Client: This site mixes exposed aromatic and aliphatic side chains with lysines and arginines, so a binder has to cover a greasy surface while accommodating positive charge. The target is acetone carboxylase from Actinomycetes, possibly just one domain of it.

Its sequence is: MSEDAGPAGDDAVICSAKGCRAPATVVLVWNNPKVHTPDREKTWTACEAHREQLAHHLAIRSFLRRVEPVSPLR

My starting design, an 89-residue minibinder, is: QNKFEKIQELFEKLKQSGNGNYYYYIEQLRRQFLQLAADFSGDDADDFAFLLLIFDILSGGSKKKIYDDLQDLFEYLERKGLKVRWKKD

The predicted pose of the binder on its target:
Amino acid sequence: MSEDAGPAGDDAVICSAKGCRAPATVVLVWNNPKVHTPDREKTWTACEAHREQLAHHLAIRSFLRRVEPVSPLR
Amino acid sequence: QNKFEKIQELFEKLKQSGNGNYYYYIEQLRRQFLQLAADFSGDDADDFAFLLLIFDILSGGSKKKIYDDLQDLFEYLERKGLKVRWKKD
Repeated sequence: MSEDAGPAGDDAVICSAKGCRAPATVVLVWNNPKVHTPDREKTWTACEAHREQLAHHLAIRSFLRRVEPVSPLR
Repeated sequence: QNKFEKIQELFEKLKQSGNGNYYYYIEQLRRQFLQLAADFSGDDADDFAFLLLIFDILSGGSKKKIYDDLQDLFEYLERKGLKVRWKKD
């Protein structure tokens, strides 16, 4: 039986929280200016159960740039 | 023993590891970086603590993502003047 067999990327879109395997629903786009150049964008992915926790770590340090839904495709 | 040489050794073993040993080397790296964190104070300590969140946040199955985040740690150390040696003295 074939799943949606497209190469959903070698980084399957699952939640970044340790031990979580739930599908991610959002992408947290962030940059740490003490390490990254301004044009660098890093991402964490989060399911709905973990999105606020992960976003909080970024937001309190002002690293969070935006929260985007995981795009199905297009 | 030089802390940076041990960290480099663990990172090379992590890159060579199969799934069975991956978490063992991740935990060993976490311990070494926590020991290194004692060398920082003030805002530098918080900066380093954020970088260490990679060990508490990332899914254990995403090797590519952890390697990218470990490069951030190495770059941070270099900017603070703590050079990581990749070769034997």

How do the two meet?

Consultant: All the structures and binding effects we discuss are computed, not measured. On binder helix 3, F50 sits among target W30, W44, L58, R61 and F63, while binder D46 and D47 pair with target R61 and K34. On helix 4, binder D68, D69 and D72 gather around target K42.

Client: Evaluate the effect of the binder substitution L53F on affinity for the target.

Consultant: No discernible effect is predicted. Leucine at this helix 3 position rests against target H57, and phenylalanine also reaches target W44. Binder L58 gains contact with target S16, but binder I57 loses W44 and binder K65 loses a hydrogen bond to the target T43 backbone. These changes may cancel. The starting design remains the running best.

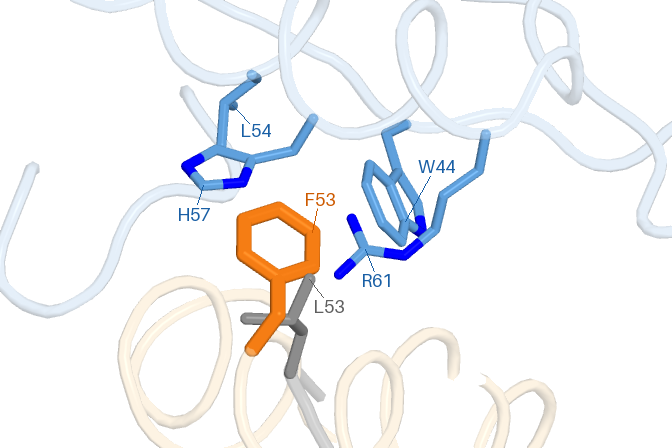
L53F beside target W44, L54, H57 and R61, with the old side chain gray, the new one orange and target residues blue. Each close-up shows one of several predicted models, with close polar atoms joined by dashes; a bond that most other predictions lack is treated as absent in the text.

Client: I'm curious whether F50K with G61D leaves the target bound more firmly than the running best does.

Consultant: No, less firmly in the prediction, so both are dropped. The mutant has no reliable modelled pose. Lysine plausibly suits the largely nonpolar pocket around binder F50 poorly. However, loop residue G61, though without a steady target contact, could matter for backbone shape, so neither substitution can be blamed alone.

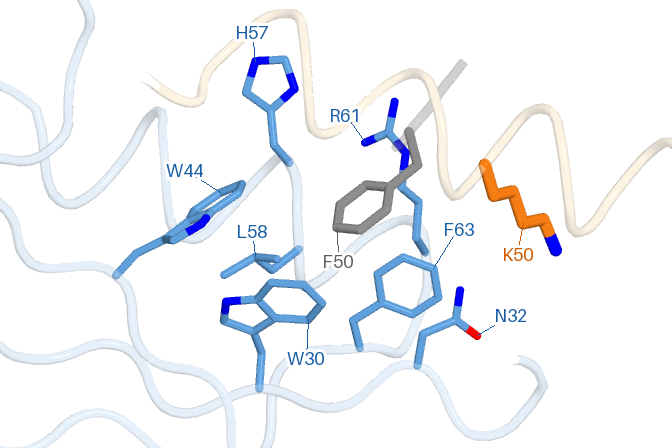
F50K among target W30, N32, W44, H57, L58, R61 and F63.

Client: Is it true that I54N would leave binding unaffected?

Consultant: No, predicted binding rises. Isoleucine here on helix 3 makes no steady target contact, whereas asparagine lies against target W30 and W44 and hydrogen bonds to W44. Tryptophan has a ring NH, and giving it a polar partner probably helps. This mutant becomes the running best.

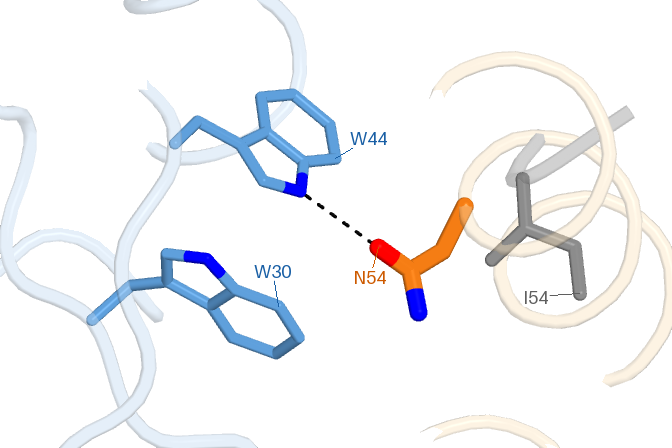
I54N with target W30 and W44.

Client: Is the D47E mutant going to bind worse?

Consultant: No, it is expected to bind about equally. Either acid on helix 3 touches target K34 and forms a salt bridge with it, so the flexible lysine seems to accommodate both lengths. D47 stays.

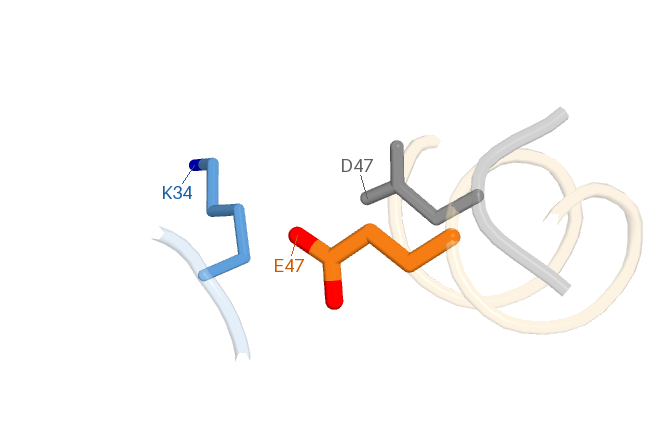
D47E with target K34.

Client: Evaluate the effect of Y76R on affinity.

Consultant: Predicted affinity decreases, so Y76 stays. This helix 4 tyrosine touches target V35 in the starting design, though not consistently in the running best, and the mutant cannot be placed with confidence. Added positive charge near target K34 may be unwelcome, but the contacts do not establish that.

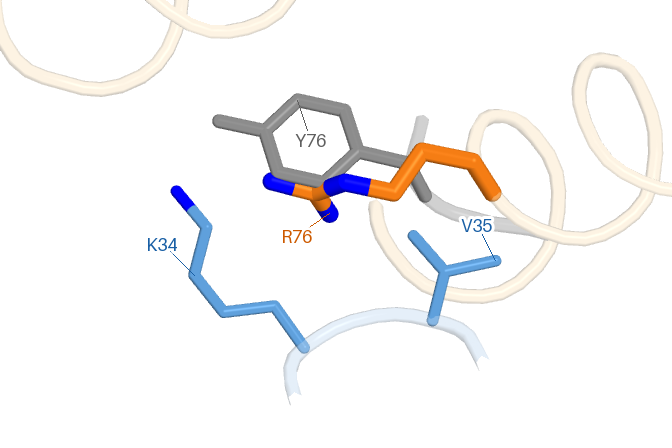
Y76R near target K34 and V35.

Client: I'd appreciate your insight on whether L53Y holds the target more firmly.

Consultant: No, about as firmly, by prediction. Tyrosine keeps leucine's contact with target H57, adds a hydrogen bond to it and reaches target W44. The new bond may only repay the cost of taking those polar groups away from water. It is not carried forward.

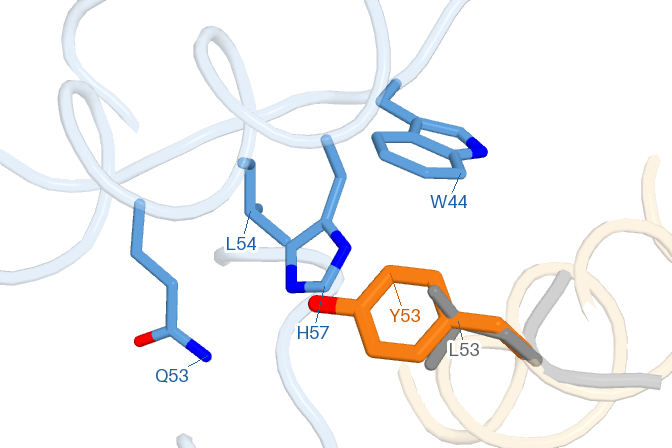
L53Y with target W44, Q53, L54 and H57.

Client: Is it true that L58Y with R79F would leave binding unaffected?

Consultant: Yes, computed binding is essentially unaffected. In the binder's loop, leucine rests on target S16, which tyrosine only grazes. On helix 4, phenylalanine gives up arginine's hydrogen bond to the target K34 backbone. Binder K65 also loses its bond to target T43. These contacts appear dispensable in this combination, and neither substitution is kept.

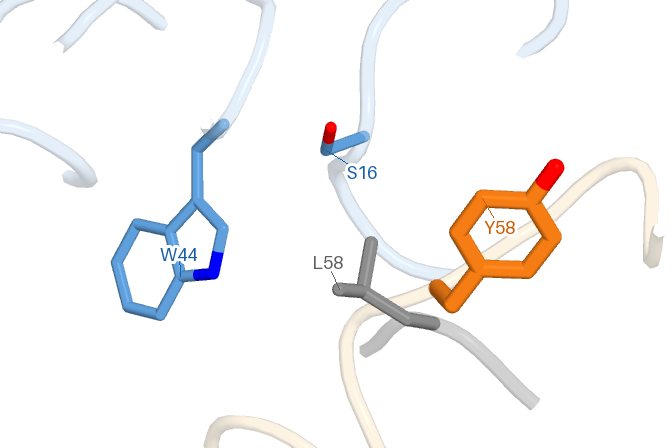
L58Y near target S16 and W44.

Client: Is L51N going to bind the target worse?

Consultant: Yes, it is predicted to bind worse. Leucine on helix 3 brushes target N32 and V35, while asparagine brushes only N32. Binder D46 also loses its salt bridge to target R61, and binder D72 its contact with V35. Leucine may help seat both helices, and it stays.

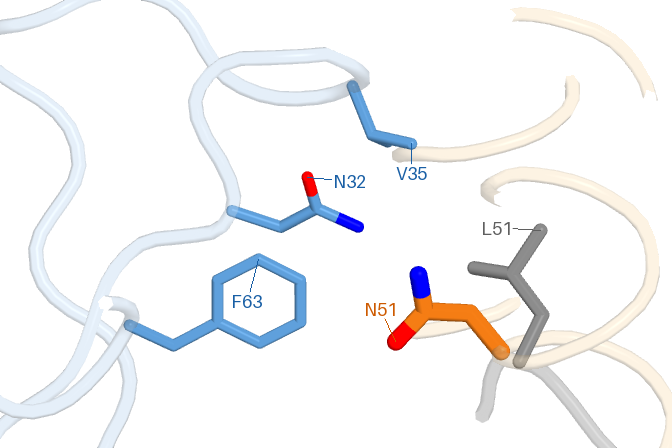
L51N with target N32, V35 and F63.

Client: Evaluate what Q71R does to affinity.

Consultant: Computed affinity increases, and Q71R joins the running best. Neither side chain at this helix 4 position has a steady target contact, and binder D72 loses a salt bridge to target R40. The contacts do not explain the gain.

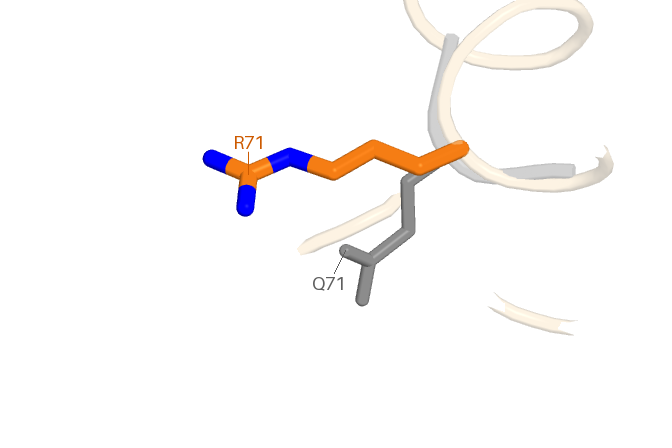
Q71R, with no target residue close enough to draw.

Client: I'm curious whether Y76R binds more firmly now that R71 is present.

Consultant: No, far less firmly, the prediction says. Again the tyrosine has no consistent contact to lose, and the mutant's pose is uncertain. Arginine fares badly in both backgrounds, perhaps because this face of the target is already positive. Y76 stays.

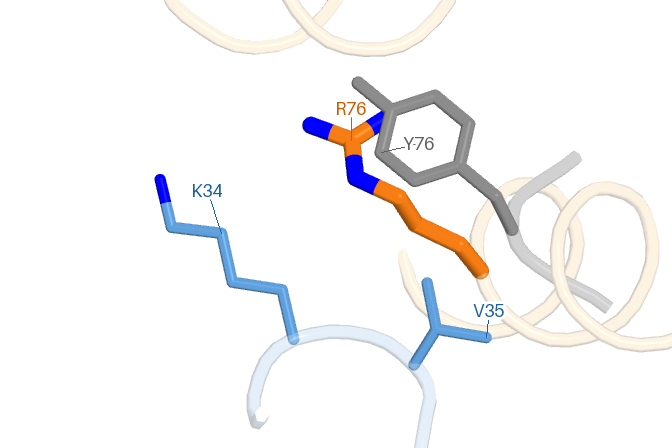
Y76R laid onto the earlier design's pose, near target K34 and V35.

Client: Is it true that Y67I would make no difference to binding?

Consultant: No, predicted binding drops sharply, so Y67 stays. Neither residue steadily touches the target, and binder D72 even regains its salt bridge to target R40. The contacts leave this unexplained, though tyrosine might support helix 4 within the binder's own fold.

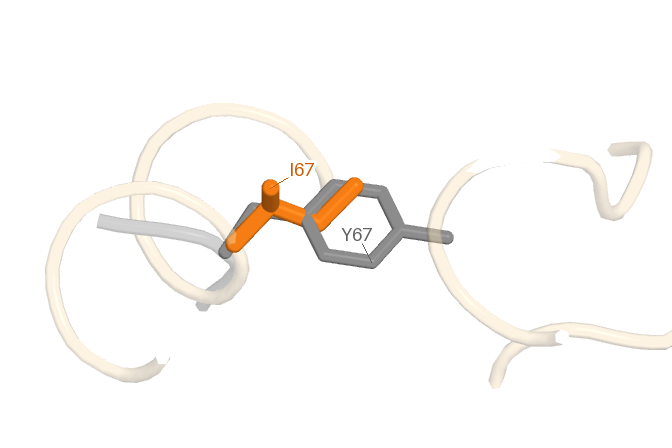
Y67I, with no target residue near enough to show.

Client: Is the D72S mutant going to bind worse?

Consultant: Yes, far worse in the prediction. From helix 4, aspartate lies against target V35 and H36, hydrogen bonds to H36 and forms a salt bridge with target K42. With serine, no dependable pose emerges. Being shorter and uncharged, it probably cannot sustain that network. D72 is retained.

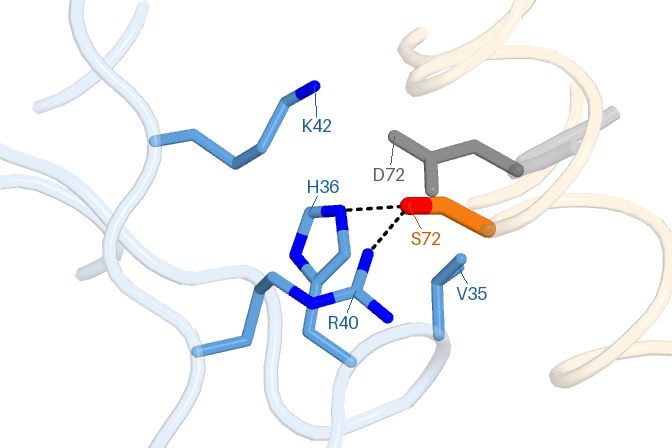
D72S among target V35, H36, R40 and K42.

Client: Evaluate L51N on the present running best.

Consultant: Predicted affinity decreases steeply. Leucine still only grazes target N32 and V35, yet this time the mutant has no trustworthy placement. Asparagine is more polar and less suited to a helix, and either property could account for both losses. L51 stays.

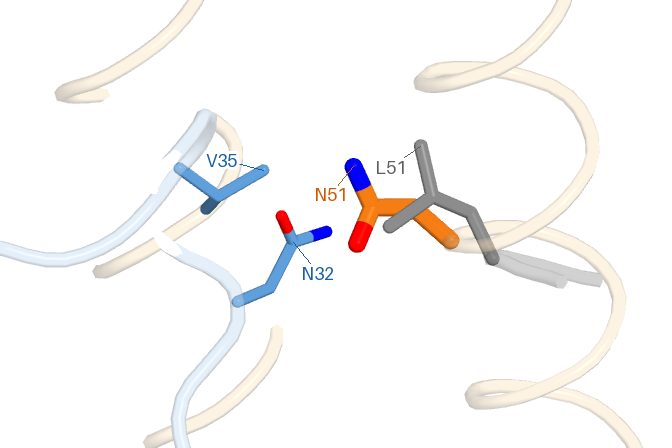
L51N beside target N32 and V35.

Client: I wonder whether D46Y leaves the target bound more firmly.

Consultant: No, less firmly as modelled. Tyrosine lies against target R61 and hydrogen bonds to it, but gives up aspartate's salt bridge. Binder D72 also loses contact with target V35 while gaining a bridge to target R40. Charge seems to serve better than bulk opposite R61, and D46 stays.

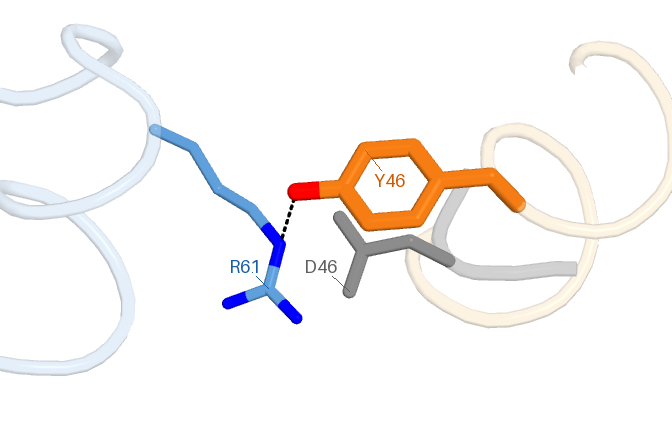
D46Y with target R61.

Client: Is it true that E75I would leave binding unaffected?

Consultant: No, binding is expected to rise. Glutamate here on helix 4 has no steady target partner, whereas isoleucine settles against target V35, plausibly shielding that nonpolar side chain from water. A close approach between like charges, binder R30 and target K18, also disappears. E75I enters the running best.

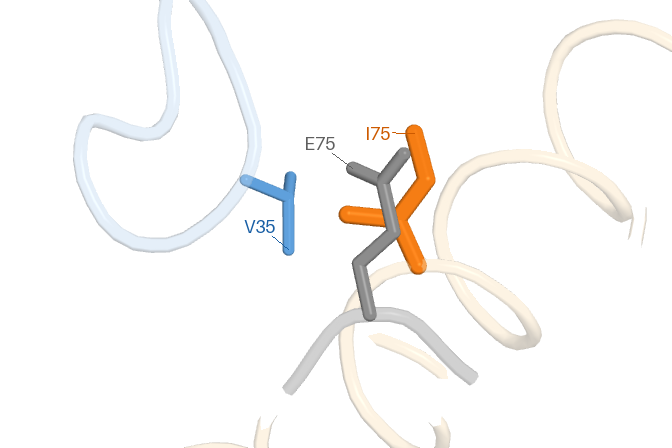
E75I with target V35.

Client: Is the mutant with L53F and I57M going to bind worse?

Consultant: No, it is predicted to bind better, and it becomes the running best. On helix 3, phenylalanine keeps target H57 and adds target W44 and L54. Methionine keeps isoleucine's contacts with target S16 and W44 and adds target A17. Its flexibility may let both residues share W44. L53F alone is neutral in the starting design, but that background differs, so the credit belongs to the pair.

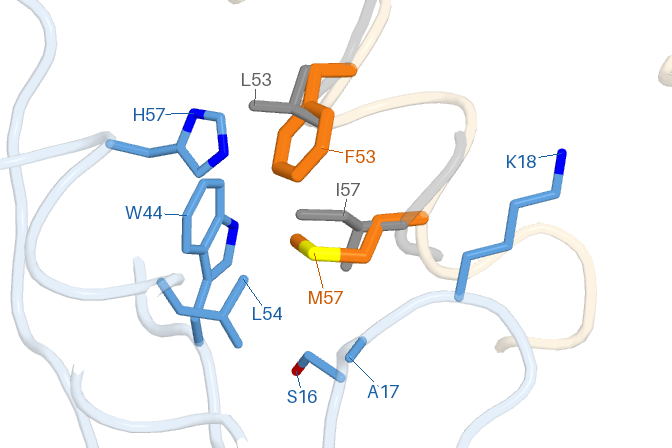
I57M and L53F with target S16, A17, K18, W44, L54 and H57.

Client: Evaluate the effect of K65E on affinity.

Consultant: Modelled affinity decreases greatly, so K65 stays. In this background, neither lysine nor glutamate at this helix 4 position holds a steady target contact, so the contacts offer no explanation. A positively charged site evidently does not favor every added acid.

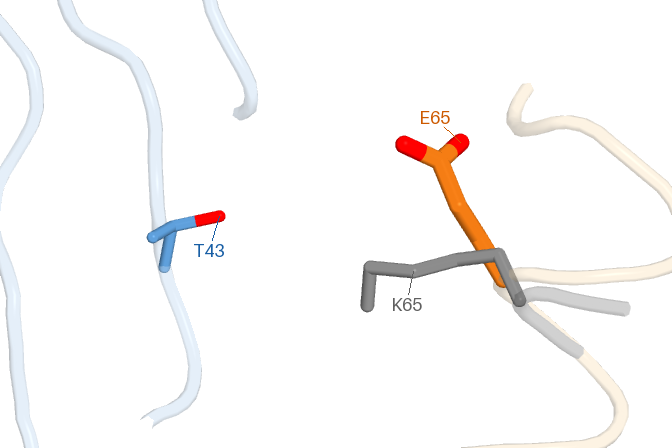
K65E near target T43.

Client: I'm curious whether N19S with K80Q gives a firmer hold.

Consultant: No, the predicted hold is weaker, and neither is kept. Binder positions 19 on helix 2 and 80 on helix 4 lack steady target contacts before and after. The cause is unclear, and the two effects cannot be separated.

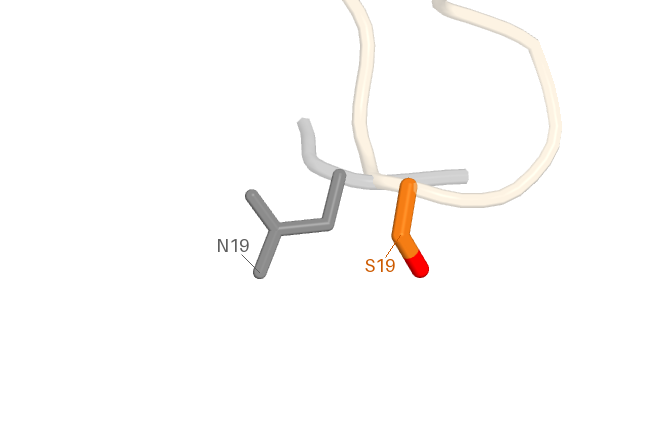
N19S, with no target residue close enough to draw.

Client: Which design comes out best overall?

Consultant: The one carrying L53F, I54N, I57M, Q71R and E75I. It is predicted to bind far better than the start, with a confidently modelled interface.

Its sequence is: QNKFEKIQELFEKLKQSGNGNYYYYIEQLRRQFLQLAADFSGDDADDFAFLLFNFDMLSGGSKKKIYDDLRDLFIYLERKGLKVRWKKD

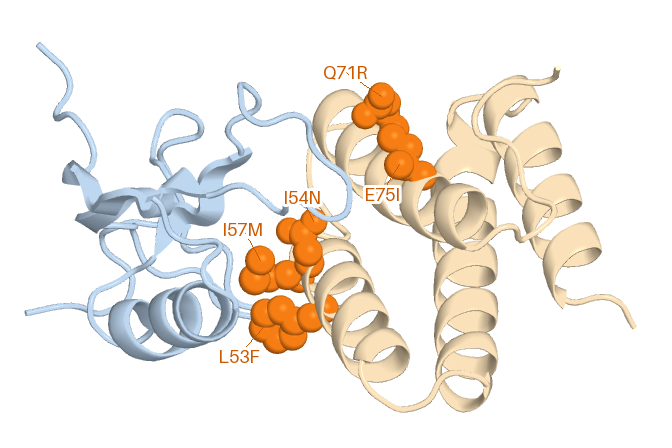
The whole final complex, with the target pale blue, the binder pale orange and side chains that differ from the start as orange spheres.

Client: What does this target want from a binder?

Consultant: The predictions favor nonpolar cover around target W30 and W44, with one well-placed polar group. On the binder, that means F50 in the pocket, aromatic F53 together with flexible M57, and N54 hydrogen bonding to W44. Target V35 suits nonpolar neighbors, supplied by binder L51, I75 and Y76.

They also favor acids placed directly opposite the target's positive charges. Binder D46 meets R61, aspartate or glutamate at 47 meets K34, and D56 meets K18. Binder D68, D69 and D72 surround target K42, with D72 also bonding to target H36. Of these, only D46 and D72 are tested by removing the charge, and both appear to need it.

The predictions argue against asparagine at binder position 51, arginine at 76, and the pairs F50K with G61D and N19S with K80Q. They favor K65 over glutamate, Y67 over isoleucine and R71 over glutamine, even though R71 ends up near the like charge of target R40. A position without a steady target contact is therefore not necessarily free to change.